The starting design was a 116-residue nanobody (VHH) that sat against a helix and a neighbouring loop of its target, phosphoribosyl-AMP cyclohydrolase. Every structure and outcome described here was computed, and none was measured.

Target sequence: MDQDREQGSALDPRYDAAGLVTAVVTDHRSGEVLMLAHMNAEALAATLESGEATFFSRSRGRLWKKGESSGNVMRVVEARIDCDQDAIWLRCEPAGPACHTGERSCFYRRIDRDGPTLVRTIEV

Starting design: QLQLVESGGGLVQAGGSMRLSCAASGSRRVYAAGWHRQAPGKQRELVAAIILGVTTYDDSVKGRFTISRDNTKNTVYLQMNSLKVEDTAVYYCARYNVLEETFDYWGQGTQVTVSS

Here is the predicted structure of the unmutated complex.
């Protein structure tokens, strides 16, 4: 109904055919991209109400709150939405590693430009 | 802290239309909400729900009722068309708590009476 998705002030997410929007999560201080996940309407509502990042697992078909089992929930400092409202940017204060592998960011490997290999960005 | 106040109820002839409003006030924003109704001697039943643009309806009201949200006013509406006598009930606005999977804040209700 409302065509003002790009210019208006109304939150009106443009979900894809599976009922999802993409969410990118950054460390609000450094700007580092920590992870990318998906949200349905329930996940977005839960995130906005609690201030704690909650996503929709496509593989498990249910909501999951980032960091719930570890106690290191991902606190949302600010949520932004892109111009046509089909992607969410969560600027967060991470309480611990953002990745289940223990890495600070899920983007811990770069794709090597000269071959089909991955190179770790913060390996010791 | 959340307060929900329904308005817009009253008496209407069968076949008529009515729009209910639910204004939310307080420090908490409402992102998920629903309308329930309770007819005399009946259990309260969910009529319609909305979660950030995604709507659901009870089969008895599909095509006749429309739930919507005014994104600028923190207000939820229920547009009721083609009203029937069996739609007579007290209508309640409620906030849906997605994580608890339950409605946790309720308005006082507004009476809708459909006369034949």
């Amino acid at each position: 109904m409302d065509q003002d998705r790009e210019q208006g002030s109304a939150l009106d997410p443009r979900y894809d055919a599976a009922g999802l929007v993409t969410a990118v999560v950054t460390d609000h201080r450094s700007g580092e991209v920590l992870m990318l996940a998906h949200m349905n309407a329930e996940a977005l509502a839960a995130t906005l109400e609690s201030g704690e990042a909650t996503f929709f697992s496509r593989s498990r078909g249910r909501l999951w709150k980032k960091g719930e089992s570890s106690g290191n929930v991902m606190r949302v400092v600010e949520a932004r939405i892109d111009c046509d409202q089909d992607a969410i940017w969560l600027r967060c204060e991470p309480a611990g590693p953002a990745c289940h592998t223990g890495e600070r960011s899920c983007f811990y490997r770069r794709i090597d430009r000269d071959g089909p290999t991955l190179v770790r960005t913060i390996e010791v | 802290q959340l307060q929900l106040v329904e308005s817009g109820g009253g008496l209407v002839q069968a076949g008529g239309s009515m729009r209910l409003s639910c204004a939310a006030s307080g420090s908490r924003r409402v992102y998920a909400a629903g309308w329930h109704r309770q007819a005399p001697g009946k259990q309260r039943e969910l009529v319609a729900a909305i979660i950030l643009g995604v709507t659901t309806y009870d089969d008895s009201v599909k095509g006749r009722f429309t739930i919507s949200r005014d994104n600028t006013k923190n207000t939820v509406y229920l547009q009721m068309n083609s009203l029937k006598v069996e739609d007579t009930a007290v209508y309640y606005c409620a906030r849906y708590n997605v994580l608890e999977e339950t409605f946790d804040y309720w308005g006082q209700g507004t009476q809708v009476t459909v006369s034949s």

Residues are numbered sequentially along each chain, without an antibody scheme. The target helix offered a nonpolar face of Ala41, Leu44, Ala45, Ala46 and Leu48, bordered by acidic Glu42 and Glu49, while the loop carried Leu11, Asp12, Pro13 and Tyr15. The binder met the helix with Tyr31 in CDR1 and with Arg95, Val98 and Leu99 in CDR3. Its CDR2 residues Ile51, Leu52 and Val54 spanned helix and loop, and its framework residue Asn71 hydrogen-bonded to the backbone of target Leu11. Each variant was made from and compared with the current lead, initially this design.

The first variant swapped binder Ile51, which rested on target Ala41 and Glu42, to Val. The prediction was essentially unchanged, so the starting design remained the lead. Valine touched the same two residues, suggesting that isoleucine's extra carbon added little.

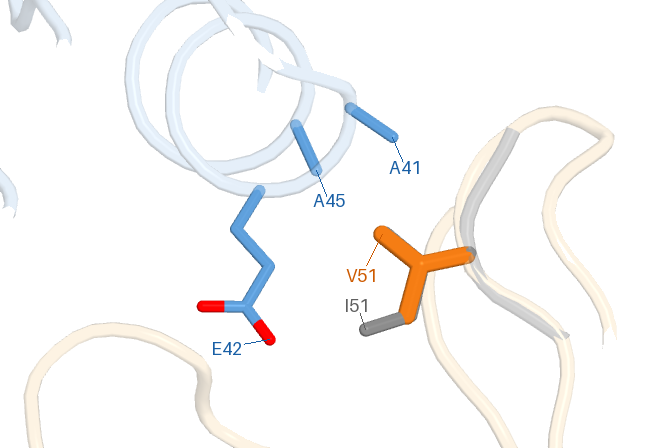
Ile51 to Val beside target Ala41, Glu42 and Ala45, with the old side chain gray, the new one orange and target residues blue. Dashes in these pictures mark polar contacts in a single prediction; a bond that most other predictions lack is treated as absent in the text.

Three CDR3 swaps came together: Arg95 to His, Val98 to Asn and Leu99 to Trp. The arginine had formed a salt bridge with target Glu49, the valine had touched Glu42 and Ala46, and the leucine had touched Ala46. The result was a large predicted loss. The binder could no longer be placed reliably, so lost charge, added polarity and added bulk all remained possible causes.

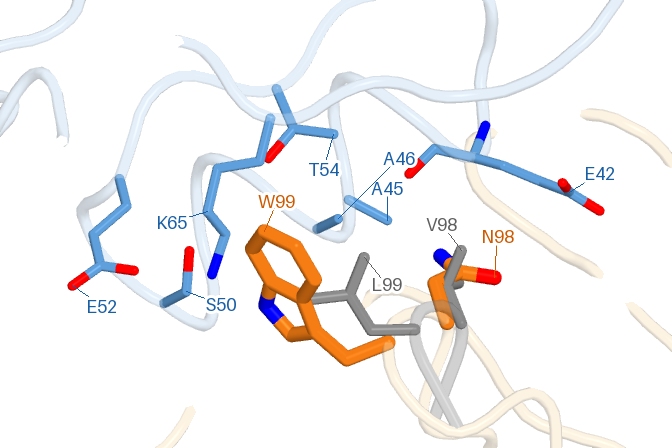
Val98 to Asn and Leu99 to Trp, laid onto the earlier pose near target Glu42, Ala46 and Thr54.

Another variant changed binder Tyr31 to Leu and Ile51 to Arg. The tyrosine had covered target Ala45, Leu48 and Glu49, and the isoleucine had met Ala41 and Glu42. A large predicted loss followed, with no dependable placement. Removing the ring may have cost packing, or the long, charged arginine may have fitted poorly despite the acid nearby.

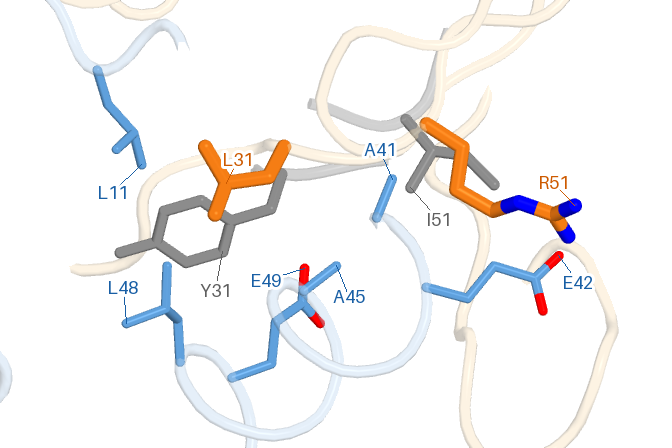
Tyr31 to Leu and Ile51 to Arg, overlaid on the earlier pose beside target Ala41, Glu42, Leu48 and Glu49.

Binder Arg95, the partner of target Glu49, was next swapped alone to Gln. This gave a predicted loss and left the binding position uncertain. Glutamine can donate hydrogen bonds but has no charge, so the salt bridge probably helped hold the nanobody on the helix.

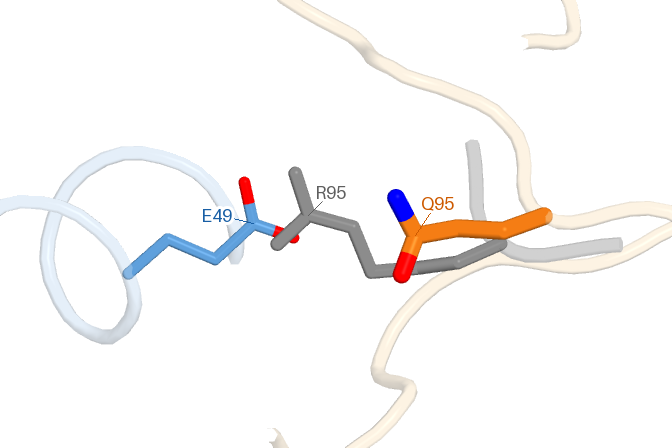
Arg95 to Gln beside target Glu49.

Swapping binder Ile51 to Leu rearranged the branching of the side chain over target Ala41 and Glu42. The variant came out about level with the lead and was not kept. Both contacts survived, while binder Leu99 reached target Ser50 and binder Tyr31 left target Ala45. Position 51 seemed tolerant of similar aliphatic shapes.

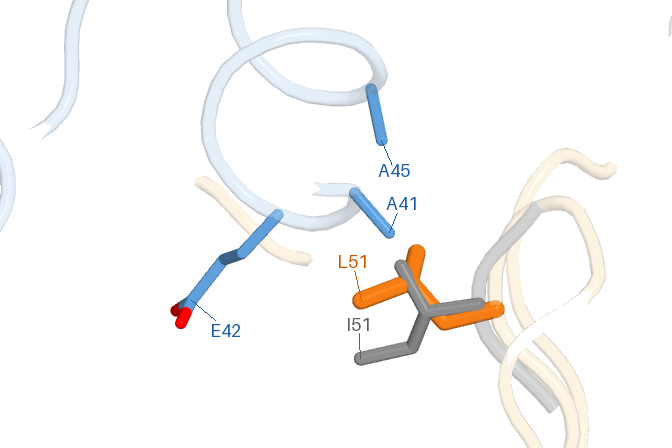
Ile51 to Leu near target Ala41, Glu42 and Ala45.

The next variant combined binder Gly53 to Ser, Val54 to Thr and Glu101 to Lys. Of the old residues, only the valine had made steady contact, with target Tyr15 and Ala41. This was a predicted gain, and all three swaps passed into the current lead. Ser53 lay against target Asp12 and hydrogen-bonded to it, Lys101 formed a salt bridge with target Glu42, and Thr54 only grazed the valine's former partners. Binder Leu52 reached target Leu48 but lost its backbone hydrogen bond to Tyr15, and binder Tyr31 left target Ala45. A hydroxyl and a positive charge both suit acidic neighbours, which plausibly explains the gain, though no swap was isolated.

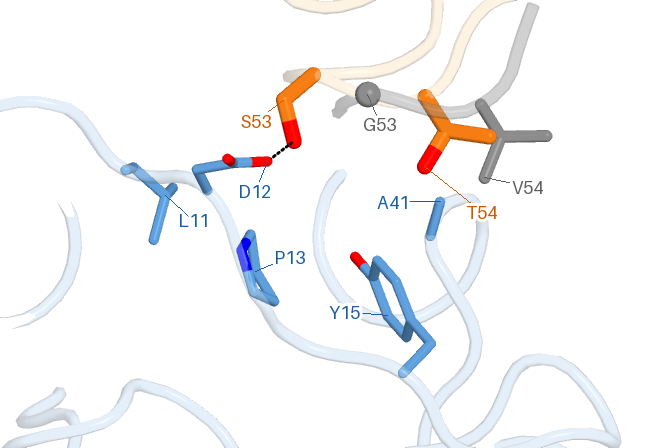
Val54 to Thr and Gly53 to Ser near target Asp12, Tyr15 and Ala41.

Binder Arg95 to Ser and Tyr96 to Asn replaced the partner of target Glu49 and a ring that brushed target Glu42. The predicted loss was large, and no trustworthy pose emerged. This agreed with a need for the arginine's charge, although the second swap may have contributed.

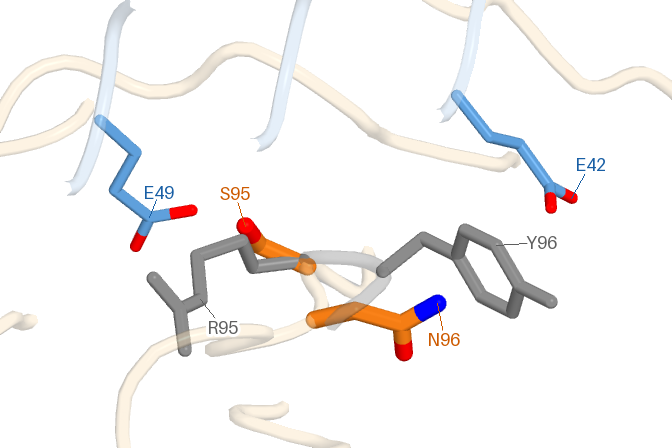
Arg95 to Ser and Tyr96 to Asn, superimposed on the earlier pose beside target Glu42 and Glu49.

Binder Tyr96, with its light touch on target Glu42, was then changed alone to Leu. The prediction held steady, and the lead kept its tyrosine. Leucine made no lasting contact here, while binder Leu99 picked up target Leu63. The ring at 96 therefore appeared dispensable.

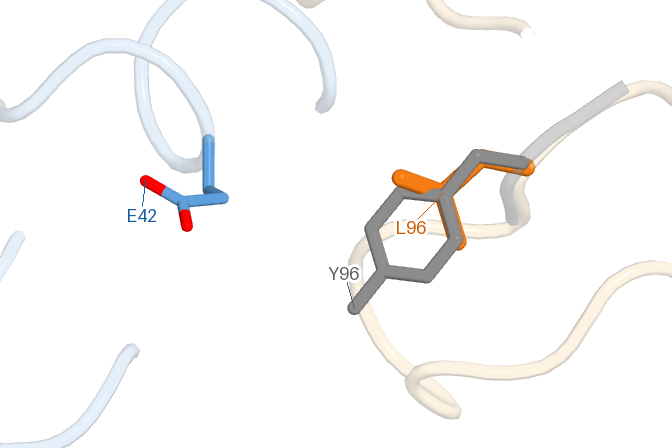
Tyr96 to Leu beside target Glu42.

Pairing binder Tyr31 to His with Ser53 to Gly altered the ring over target Leu48 and Glu49 and removed the hydroxyl bonded to target Asp12. It produced a large predicted loss, without a settled pose. The starting design had managed with glycine at 53, which cast suspicion on the smaller, more polar histidine without proving it responsible.

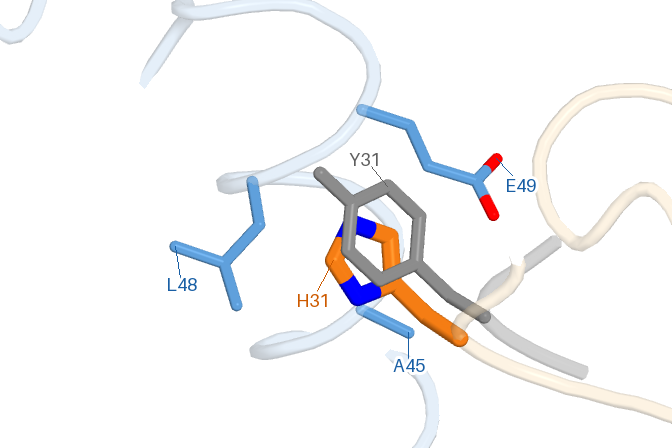
Tyr31 to His near target Ala45, Leu48 and Glu49.

A further variant carried binder Arg28 to His, Tyr31 to Phe and Ile51 to Leu. In the current lead, the arginine formed a salt bridge with target Glu49, the tyrosine lay on Leu48 and Glu49, and the isoleucine met Ala41 and Glu42. Together the swaps brought a large predicted loss, and the binder's position became unclear. Since leucine at 51 had been tolerated, the missing charge or ring hydroxyl seemed likelier causes.

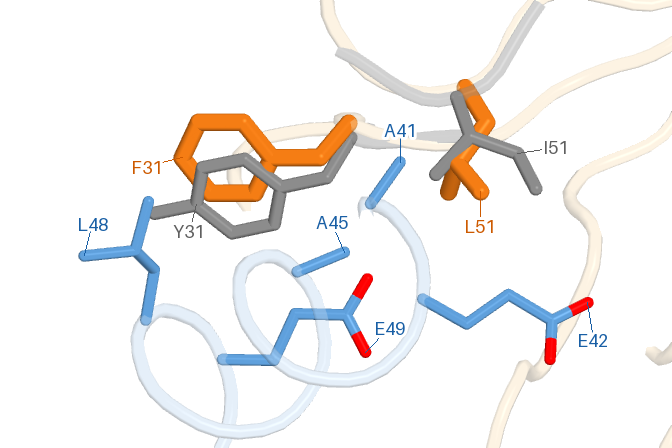
Tyr31 to Phe and Ile51 to Leu along target Ala41, Glu42, Ala45, Leu48 and Glu49.

Binder Leu99, which touched only target Ala46, was swapped to Met. A predicted gain made this variant the current lead. Methionine kept that contact and extended to Thr54 and Leu63 on the target's strands. Its longer, unbranched side chain could probably settle onto nonpolar surface that leucine reached less easily.

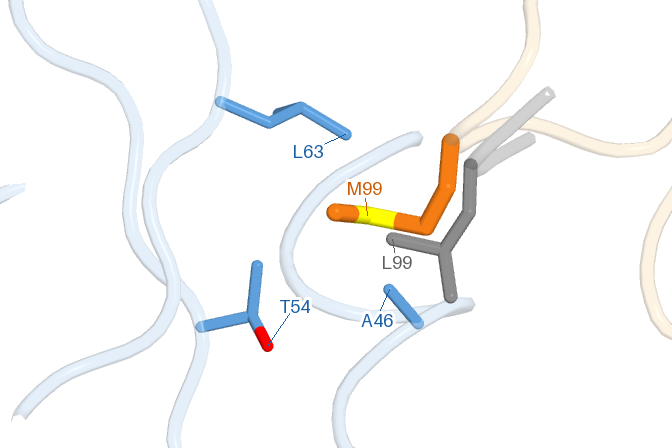
Leu99 to Met among target Ala46, Thr54 and Leu63.

Binder Tyr31 to Arg put a positive charge where the ring had covered target Leu48 and Glu49. The outcome was a predicted loss. Arginine still touched Leu48 and formed a salt bridge with Glu49, and binder Tyr96 gained a hydrogen bond to target Glu42, but binder Ser53 lost its hold on target Asp12. The new charge pair apparently could not compensate for the flat ring and the loop contact.

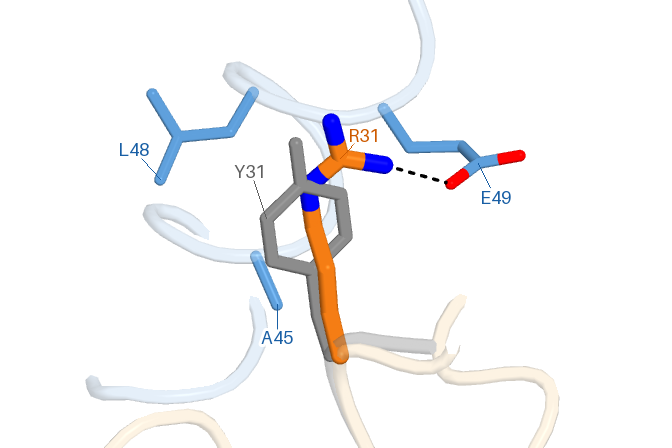
Tyr31 to Arg beside target Ala45, Leu48 and Glu49.

Next came binder Tyr31 to Thr, Leu52 to Phe and Thr54 to Asn. The tyrosine had lain on target Leu48 and Glu49, the leucine had nestled among Leu11, Leu44, Ala45 and Leu48, and the threonine had skimmed Tyr15 and Ala41. There was a large predicted loss, with no reliable pose to explain it. Too little side chain at 31 and too much at 52 were both plausible causes.

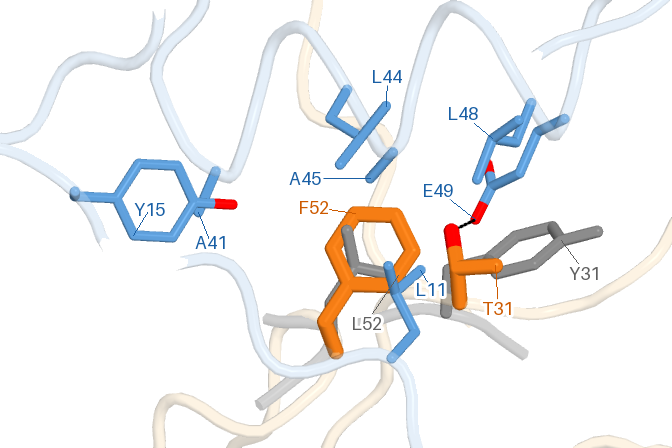
Leu52 to Phe and Tyr31 to Thr near target Leu11, Leu44, Ala45, Leu48 and Glu49.

Two CDR2 swaps, Ile51 to Val and Thr54 to Val, changed one residue resting on target Ala41 and Glu42 and another just reaching Tyr15 and Ala41. They yielded a predicted gain and were both carried into the current lead. Val51 kept its contacts, while Val54, the starting residue at that position, again sat snugly against target Tyr15 and Ala41. A methyl in place of threonine's hydroxyl likely suited this nonpolar patch, although that swap was not tested alone.

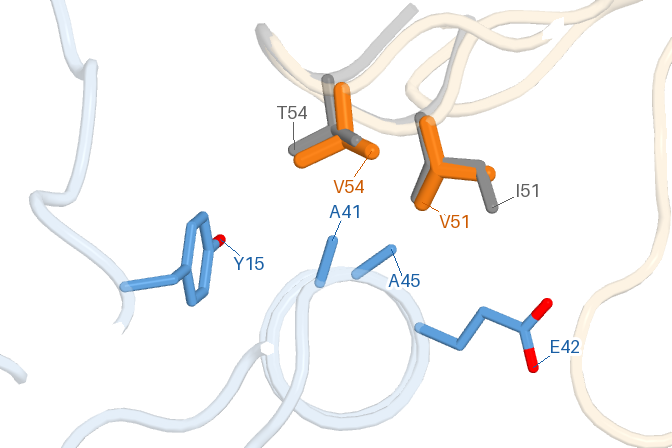
Ile51 to Val and Thr54 to Val near target Tyr15, Ala41, Glu42 and Ala45.

Binder Tyr31 to Asn was then paired with Val54 to Thr. The tyrosine had covered target Leu48 and Glu49, and the valine Tyr15 and Ala41. The pair led to a large predicted loss. Asn31 only brushed target Ala45 and Leu48, and Thr54 made faint contact with the valine's partners, though binder Leu52 regained target Leu48. Packing seemed to have thinned at two sites at once.

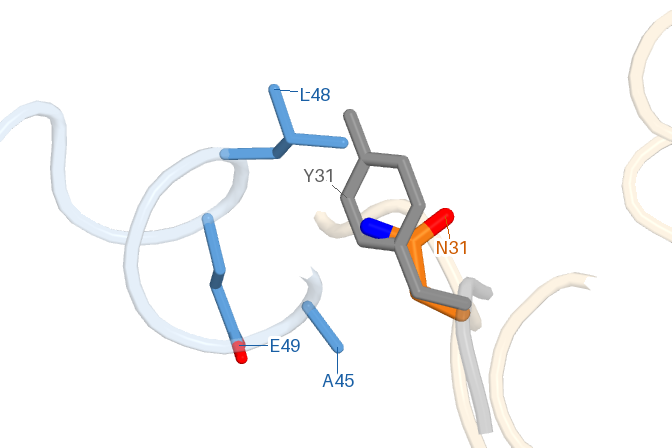
Tyr31 to Asn beside target Ala45, Leu48 and Glu49.

Another combination changed binder Ser53 to Ala, Arg95 to Gly and Tyr96 to Leu. These residues had respectively hydrogen-bonded to target Asp12, paired with Glu49 and grazed Glu42. A predicted loss resulted. Ala53 scarcely reached target Leu11 and Asp12, and neither Gly95 nor Leu96 held a contact. As the swap at 96 had been neutral alone, the two missing polar interactions were the likelier cause.

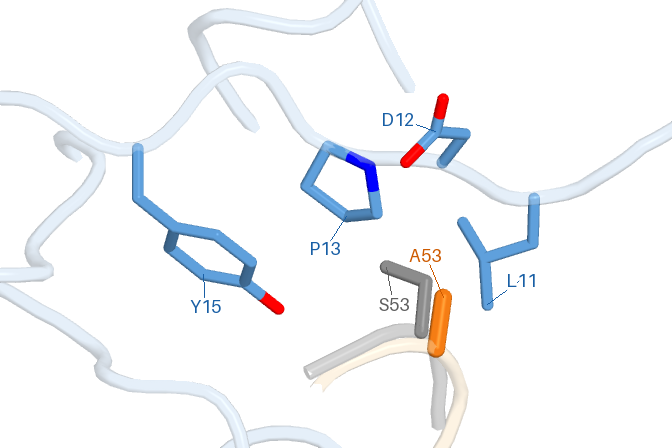
Ser53 to Ala near target Leu11, Asp12, Pro13 and Tyr15.

Binder Tyr31 to Phe and Tyr96 to Leu changed the rings lying on target Leu48 and Glu49 and beside target Glu42. There was no appreciable predicted change, and the lead stood. Phe31 kept both contacts, Leu96 made no steady one, and binder Leu52 added target Leu48. The ring at 31 thus seemed to matter more than its hydroxyl, making binder Arg28 to His a stronger suspect in the earlier variant containing Phe31.

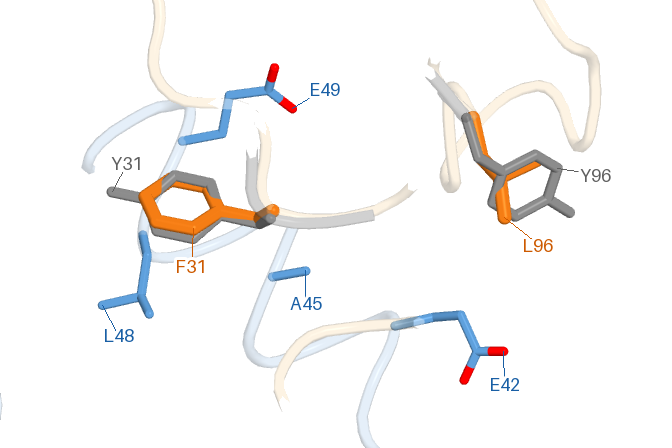
Tyr31 to Phe and Tyr96 to Leu near target Glu42, Ala45, Leu48 and Glu49.

Binder Val54 to Thr, Thr56 to Ser and Met99 to Glu were also tried together. The valine had met target Tyr15 and Ala41, the threonine had no steady partner, and the methionine had spanned target Ala46, Thr54 and Leu63. The variant showed a predicted loss. Glu99 kept Ala46 and formed a salt bridge with target Lys65, but gave up the other two contacts. Binder Thr54 touched its neighbours only lightly, and Ser56 remained unengaged. Lost nonpolar packing probably outweighed the added charge pair.

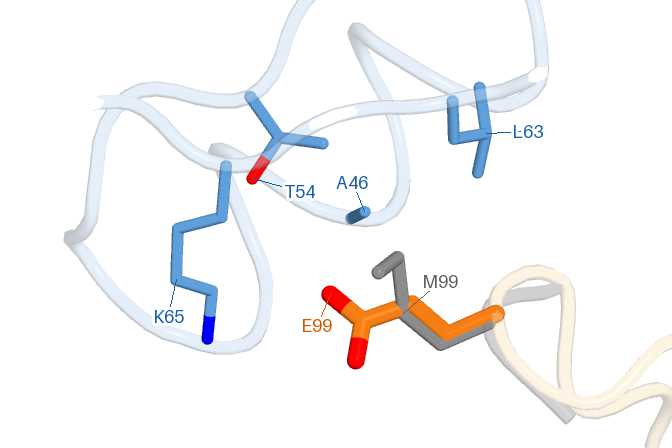
Met99 to Glu near target Ala46, Thr54, Leu63 and Lys65.

Binder Leu52 to Thr and Val98 to Leu shortened the side chain among target Leu11, Leu44 and Ala45 and lengthened the one on Glu42 and Ala46. This brought a large predicted loss. Thr52 retained only target Ala45, which Leu98 also gained. Binder Ser53 traded target Asp12 for a hydrogen bond to the Leu11 backbone, and binder Met99 left target Ala46. Losing the nonpolar link between helix and loop was a likely cause, though the larger residue at 98 may also have shifted the fit.

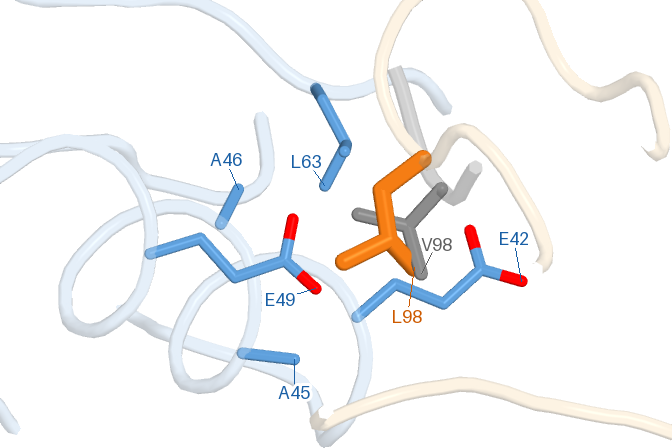
Val98 to Leu near target Glu42, Ala45 and Ala46.

The best design overall was the lead formed by Ile51 to Val and Thr54 to Val. With position 54 restored, it differed from the start by Ile51 to Val, Gly53 to Ser, Leu99 to Met and Glu101 to Lys. It showed a large predicted gain over the starting design, with moderate confidence in its modelled interface.

Final design: QLQLVESGGGLVQAGGSMRLSCAASGSRRVYAAGWHRQAPGKQRELVAAIVLSVTTYDDSVKGRFTISRDNTKNTVYLQMNSLKVEDTAVYYCARYNVMEKTFDYWGQGTQVTVSS

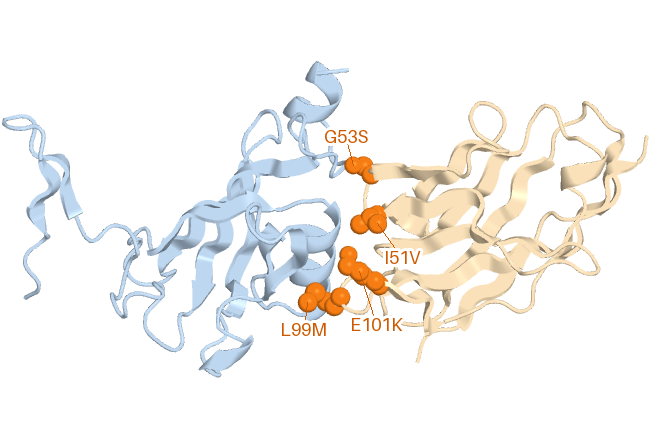
The whole final complex, with the target pale blue, the binder pale orange and side chains that differ from the start as orange spheres.

For this target, the predictions favored a nonpolar centre with polar partners for the acids around it. In the centre, they preferred Tyr or Phe at binder position 31 over target Leu48 and Glu49, leucine at 52 between the target's helix and loop, and valine at 54 against target Tyr15 and Ala41. Binder position 51 accepted Val, Ile or Leu. Binder Val98 lay on the helix, although it was never varied alone, and a flexible methionine at 99 extended the interface onto the target's strands.

Around the edge, the predictions favored binder Arg95 opposite target Glu49, along with the jointly introduced Ser53 and Lys101 opposite target Asp12 and Glu42. They disfavored removing the charge at binder position 95 or replacing the six-membered ring at 31. On evidence from combined swaps only, they also argued against Thr or Phe at 52 and polar residues at 54 or 99. Where a variant traded established contacts for a new salt bridge, the predictions preferred the contacts it already had.